Client: The target is a histidine-containing phosphotransfer protein from Prunus.

Target sequence: MSGKELGQELKELVSSLQDQGILDEQFDQMKAVQNEQNPCFVVNLITTFLGDAENILAQLRTYLSAEDPDEVNYHQVATLALTLKGSSSSVGGCRMALACSQLRDVSDVNDHEGCIIVLDLVNQQFLILRENLNHIVQMELAIHEKEVKRRNM

Starting minibinder: SNAVYFEFFALLLAFVRKRFPDNPRLQEQARRLEEAVDSPDDNLGEEIERELDELLGLLEPVAEDRAAGFRPLIQRIIEREKEKARRERERQ

Modelled complex:
């Protein structure tokens, strides 16, 4: 498959994800930063986001696993939720960002059961976002590989 | 140039420019960060961190979630670059 055909398939994938509400227009703003001077921008940004998001989710699970709800550090839960909201928004993950906003809301009032329920929602949204962002990464890598080979011919 | 590899700096600058085009303090600080990232000067790390901290400080009151999201992502990139430099020194 040619680099031009792969580029069109990527556009169709992104458009489909935006129609589903999994991505919003911030993804387009992010992709517009990529150029010949920074050709791996999207791959690098998505890979960093996914690694950081997994780390934040692991920390959230640890904080909320305390046997005594009164010992949970809800300030740290709210801080991590805000961080994940911001990074999700930056890659266009609007449903993920909304779930993170909900987690912050319940953690701000020390609602332990609410935090458990909403963290599950955050995780569900992350799994959906991760699967689709990984697909985009694979397409971006394939397009880049074809571009490198074209230049070397 | 190293500016090409600071992915979150480029995204942060684009966000500030698009979201707050009429905020002169944010626009000036975005310009200063861009100049620090684009400079060929080898002492850029401390200047980049200072200008980044100033920009994020100005951004926090008007986009708290974005400021919170950018800071740790940029720190991971900085740490990755420091680790690459350490490994290069150990190869000598």
């Amino acid at each position: 498959m040619s680099g031009k055909e792969l580029g069109q398939e990527l556009k169709e994938l992104v458009s489909s994800l935006q129609d589903q509400g999994i991505l919003d227009e911030q993804f387009d703003q992010m992709k517009a930063v990529q150029n010949e001077q920074n050709p791996c921008f999207v791959v690098n940004l998505i890979t960093t986001f996914l690694g950081d998001a997994e780390n934040i989710l692991a920390q959230l699970r640890t904080y909320l696993s305390a046997e005594d709800p009164d010992e949970v550090n809800y300030h740290q839960v709210a801080t991590l939720a805000l961080t994940l909201k911001g990074s999700s928004s930056s890659v266009g993950g609007c449903r993920m960002a909304l779930a993170c906003s909900q987690l912050r809301d319940v953690s701000d009032v020390n609602d332990h059961e609410g935090c458990i329920i909403v963290l599950d929602l955050v995780n569900q949204q992350f799994l959906i976002l991760r699967e689709n962002l990984n697909h985009i990464v694979q397409m971006e890598l394939a397009i880049h590989e074809k571009e490198v080979k074209r230049r070397n011919m | 140039s190293n500016a090409v590899y600071f992915e979150f700096f480029a995204l942060l600058l684009a966000f500030v420019r698009k979201r707050f085009p009429d905020n002169p303090r944010l626009q000036e600080q975005a310009r200063r960060l861009e100049e620090a990232v684009d400079s060929p000067d080898d002492n850029l790390g401390e200047e980049i961190e200072r200008e980044l901290d100033e920009l994020l400080g100005l951004l926090e009151p008007v986009a708290e979630d974005r400021a919170a999201g950018f800071r740790p992502l940029i720190q991971r990139i900085i740490e990755r670059e420091k680790e690459k430099a350490r490994r290069e020194r150990e190869r000598q």

Consultant: All structures and binding effects here are computed predictions, not measurements.

Client: Does V4L+F15Y in the binder hurt or help binding?

Consultant: Neither, by prediction, so the starting design remains our reference. Both positions lie in helix 1. Position 4 has no lasting target contact as valine or leucine. F15 only grazes target Q26 and Q29, and tyrosine's added hydroxyl finds no steady partner.

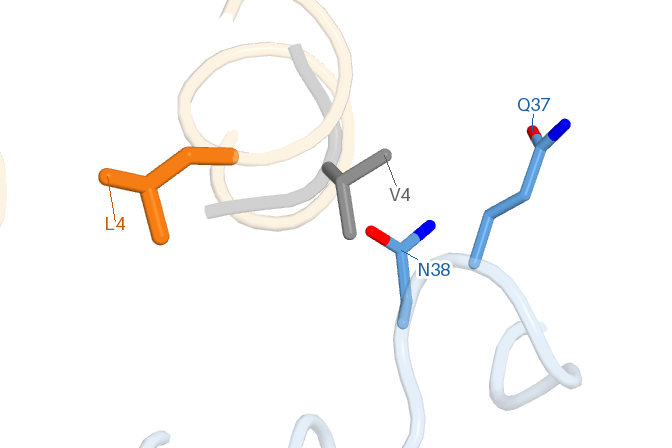
V4L near target Q37 and N38, with the old side chain gray, the new one orange and target residues blue. In every panel, a dashed line is a polar contact in that particular model; the discussion ignores those that don't recur across predictions.

Client: With L73I+R80M, would the complex be more or less stable?

Consultant: Less stable, as modelled, and the reference stays. In helix 4, binder L73 rests against target D52 and S87, while R80 brushes target T48. The mutant cannot be placed reliably, so its contacts are unknown. Isoleucine branches nearer the backbone and may fit poorly, and methionine removes a charge, but neither mutation can be blamed alone.

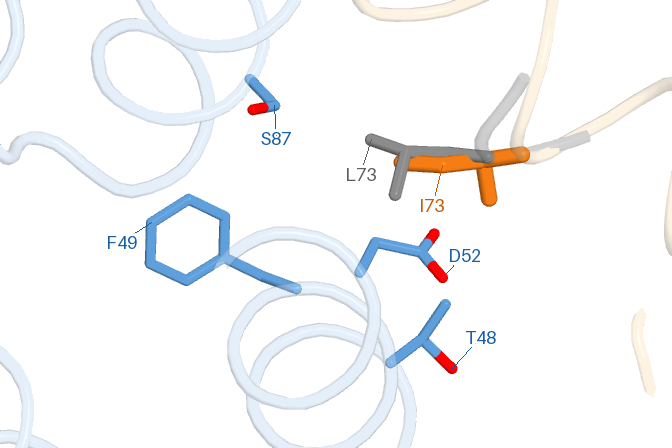
L73I with target T48, F49, D52 and S87.

Client: Would I77Q strengthen the binder's grip?

Consultant: Yes, it is predicted to, and this mutant becomes the reference. Neither side chain at this helix 4 position holds a steady target contact, but binder R66 gains a hydrogen bond to target S90. The benefit of the polar glutamine therefore seems indirect.

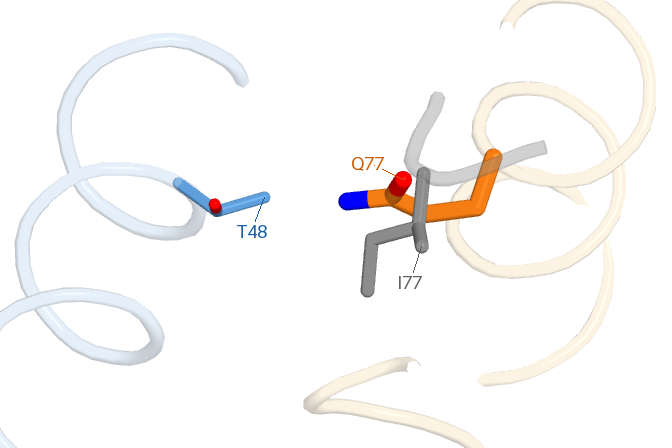
I77Q with target T48.

Client: Does E64G help or hurt?

Consultant: It hurts predicted binding badly, so E64 stays. This helix 4 glutamate lies against target L82 and forms a salt bridge with target R104. The mutant has no trustworthy placement. Glycine lacks a side chain for either contact and tends to loosen helices, and both effects could contribute.

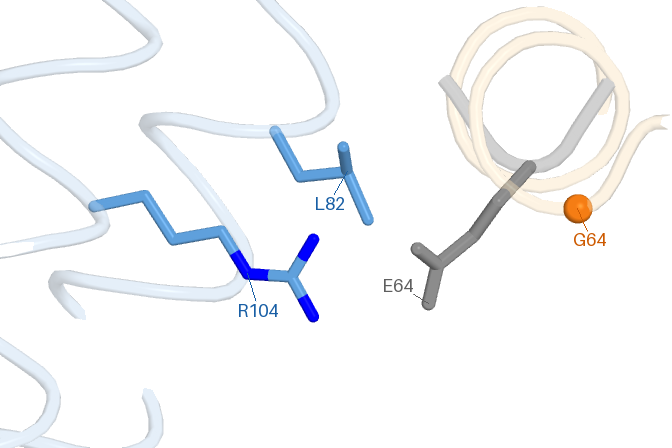
E64G with target L82 and R104.

Client: Next door, how would D65L affect the stability of the complex?

Consultant: It is expected to be far less stable, and the mutation is dropped. Binder D65 sits against target K85, whereas the leucine mutant's binding position is uncertain. A negative side chain probably suits that positive lysine better than a hydrocarbon does.

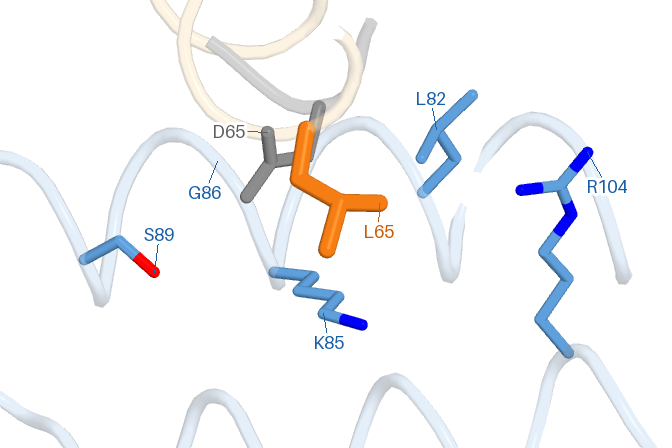
D65L with target L82, K85, G86, S89 and R104.

Client: Would Q77Y tighten the hold on the target?

Consultant: No, computed binding stays roughly where it is, and the reference keeps Q77. Neither glutamine nor tyrosine engages the target consistently, so the aromatic ring apparently has little to offer here.

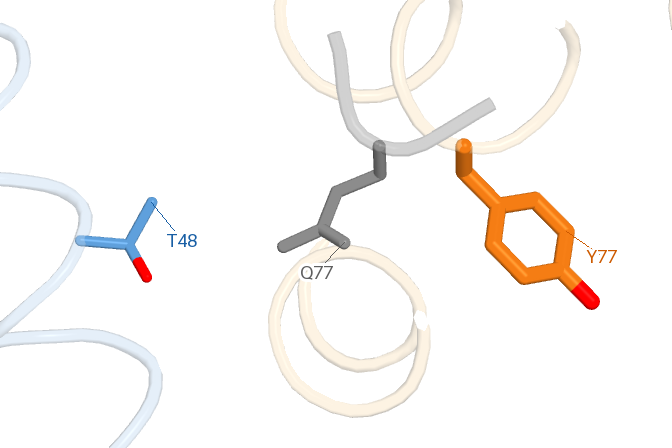
Q77Y with target T48.

Client: Is R76I a help or a hindrance?

Consultant: A large help in the predictions, and it joins I77Q in the reference. In helix 4, R76 forms a salt bridge with target D52. Isoleucine gives that up and nestles against target T48 and D52. Binder D65 and R66 also gain contact with target G86, and binder L73 with target T48, though R66 loses its hydrogen bond to target S90. A compact nonpolar side chain may seat the helix better than a long, flexible arginine, whose salt bridge must compete with water.

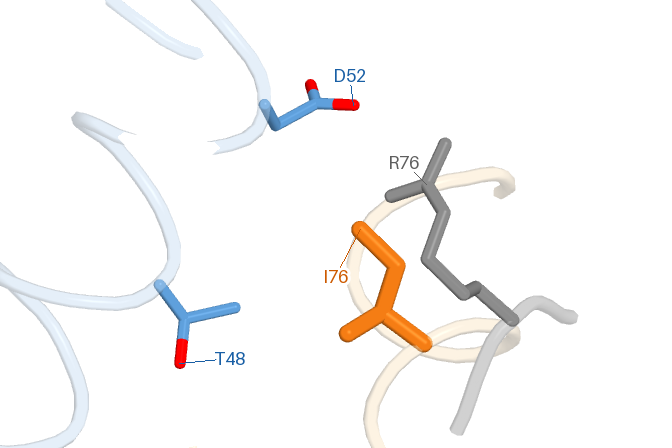
R76I with target T48 and D52.

Client: If F6R goes into the binder, is the complex more or less stable?

Consultant: About equally stable, as modelled, so the reference is unchanged. Position 6 in helix 1 has no persistent target contact either way. Elsewhere, binder E7 gains packing with target N38, D65 a salt bridge with target K85, and R66 a hydrogen bond to target S90. But E7 loses packing with target N44 and L45, as does binder F8 with L45. These shifts may cancel out.

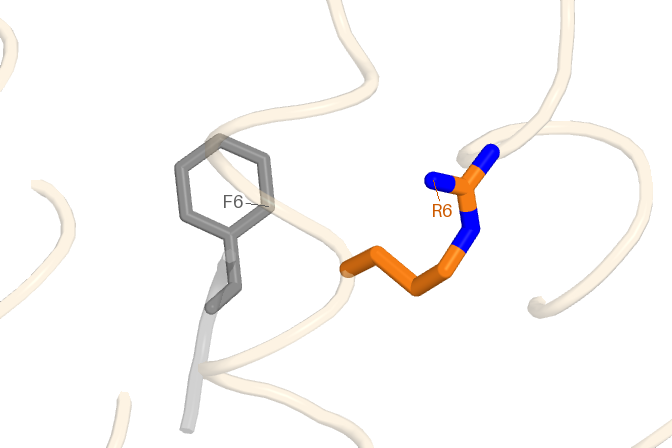
F6R, with the old binder overlaid on the new pose.

Client: Would D65K+F70W give a stronger grip?

Consultant: No, the predicted grip is much weaker, and neither is kept. In helix 4, D65 contacts target L82, K85 and G86, while F70 just skims target S90. No dependable arrangement emerges for the mutant. Lysine could repel target K85, and D65L also suggests the aspartate matters, but the bulky tryptophan may share the blame.

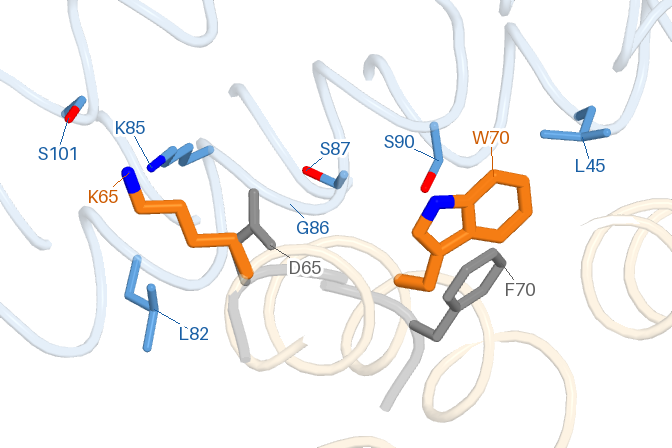
D65K+F70W overlaid on the earlier pose, with target L45, L82, K85, G86, S87, S90 and S101.

Client: Does F8P hurt or help?

Consultant: It hurts greatly by prediction, so F8 stays. The phenylalanine in helix 1 leans on target L45 and T48, while proline reaches only L45. Proline also lacks the backbone NH that a helix uses for hydrogen bonding, so it may distort the binder.

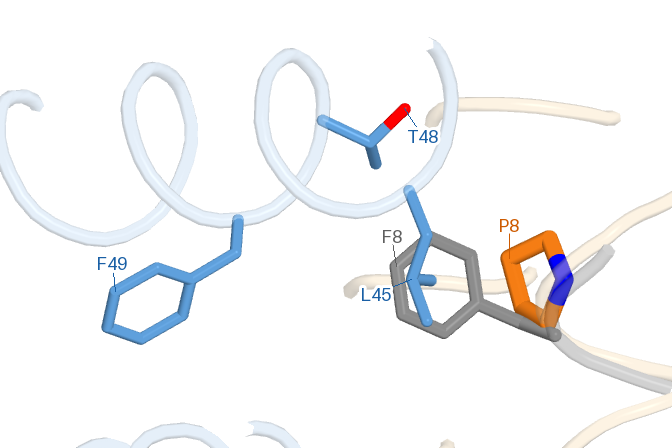
F8P with target L45, T48 and F49.

Client: Would E7T leave the complex more or less stable?

Consultant: Far less stable, as computed, and the reference holds. In helix 1, E7 hydrogen-bonds to target N38 and N44 and lies along F41, N44 and L45. Threonine makes only glancing contact with N38 and F41. It is probably too short to replace glutamate, and new packing elsewhere, such as binder L11 against target F41, does not compensate.

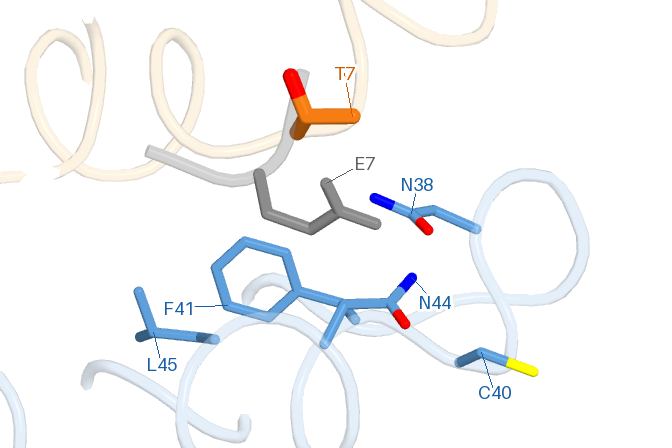
E7T with target N38, C40, F41, N44 and L45.

Client: Would F8I strengthen binding?

Consultant: No, it sharply weakens modelled binding and is set aside. Isoleucine loses the ring's contacts with target L45 and T48, and binder E7 and L11 also come away from L45. Taken with F8P, this suggests that being nonpolar is not enough, and that the ring's size or shape matters.

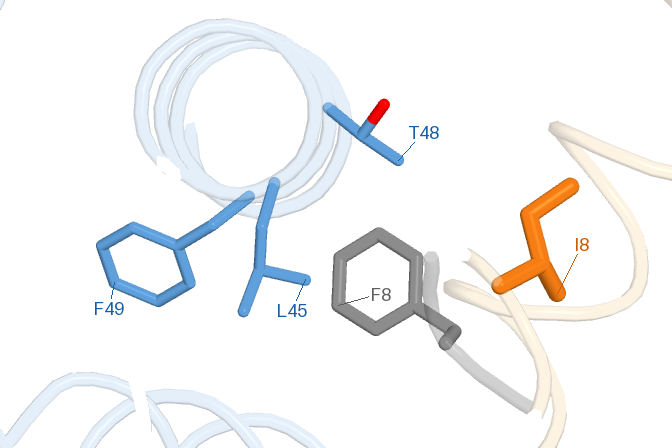
F8I with target L45, T48 and F49.

Client: Does F6R+F9T help or hurt?

Consultant: It helps, according to the predictions, and both mutations enter the reference. Neither helix 1 position has a steady target contact before or after. Since F6R alone is neutral, F9T appears to make the difference, by itself or together with R6. The contacts gained and lost elsewhere match those of F6R alone, so they do not explain the improvement.

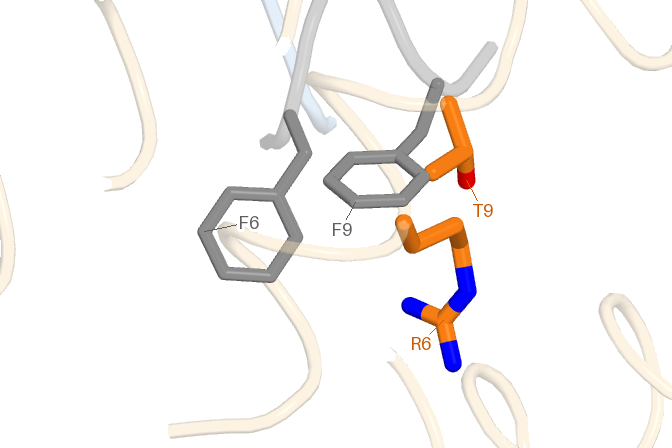
F6R+F9T, with the old binder overlaid on the new pose.

Client: What would L11S do to the stability of the complex?

Consultant: It is predicted to fall steeply, so L11 stays. This helix 1 leucine fits against target Q29 and M30, whereas serine meets target F41 instead. Binder A68 also loses target T83, and binder P72 loses target D52. A small polar side chain likely cannot replace leucine's hydrophobic packing against the methionine.

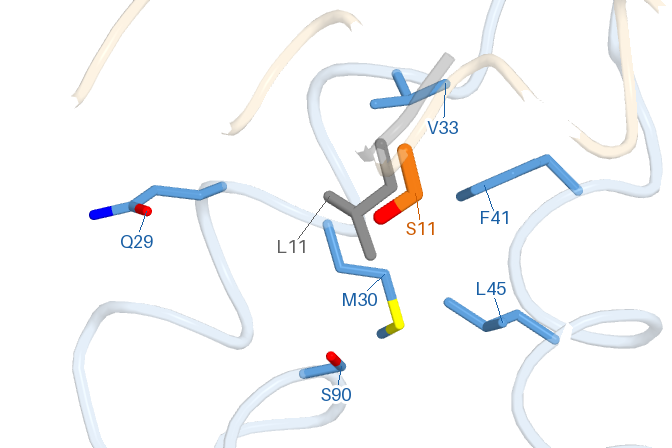
L11S with target Q29, M30, V33, F41, L45 and S90.

Client: Would L11T improve the grip?

Consultant: No, the expected grip is far weaker, and the reference stands. Threonine trades leucine's packing for faint contact with target M30, V33 and F41. Binder A10 picks up target V33, but E7 loses its hydrogen bond to target N44, and P72 again leaves target D52. Like serine, threonine seems too small and polar.

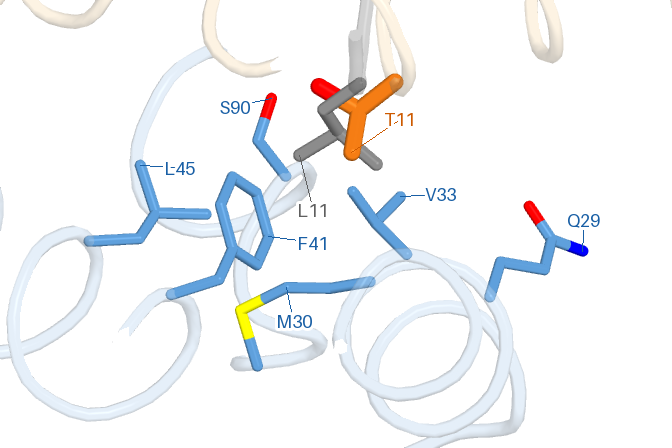
L11T with target Q29, M30, V33, F41, L45 and S90.

Client: Which design ranks best overall?

Consultant: The one carrying F6R+F9T+R76I+I77Q, which is predicted to bind far better than the start.

Its sequence: SNAVYREFTALLLAFVRKRFPDNPRLQEQARRLEEAVDSPDDNLGEEIERELDELLGLLEPVAEDRAAGFRPLIQIQIEREKEKARRERERQ

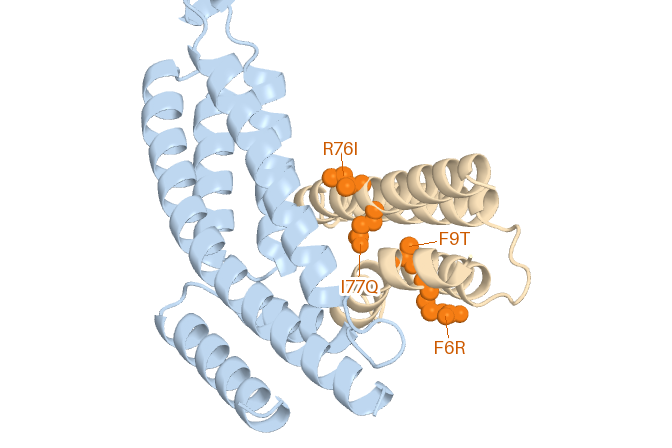
The final complex, with the target pale blue, the binder pale orange and the side chains of F6R+F9T+R76I+I77Q as orange spheres.

Client: So what does this target want from a binder?

Consultant: On helix 4, the predictions favor acidic E64 and D65 facing target R104 and K85, and nonpolar I76 against target T48 and D52. They support keeping L73, which in the best design contacts target L45, T48, F49 and S87. Glutamine is preferred to isoleucine at binder position 77, and tyrosine does about as well as glutamine.

On helix 1, they favor the long, polar E7 for hydrogen bonding to target N44, and hydrophobic L11 against target Q29 and M30. Aromatic F8 beats both replacements, although it is not among the best design's main contacts. Away from the interface, R6 with T9 is preferred to the original phenylalanines.

The predictions argue against removing the acids at binder positions 64 and 65, shortening the side chains at 7 and 11, or putting proline or isoleucine at 8.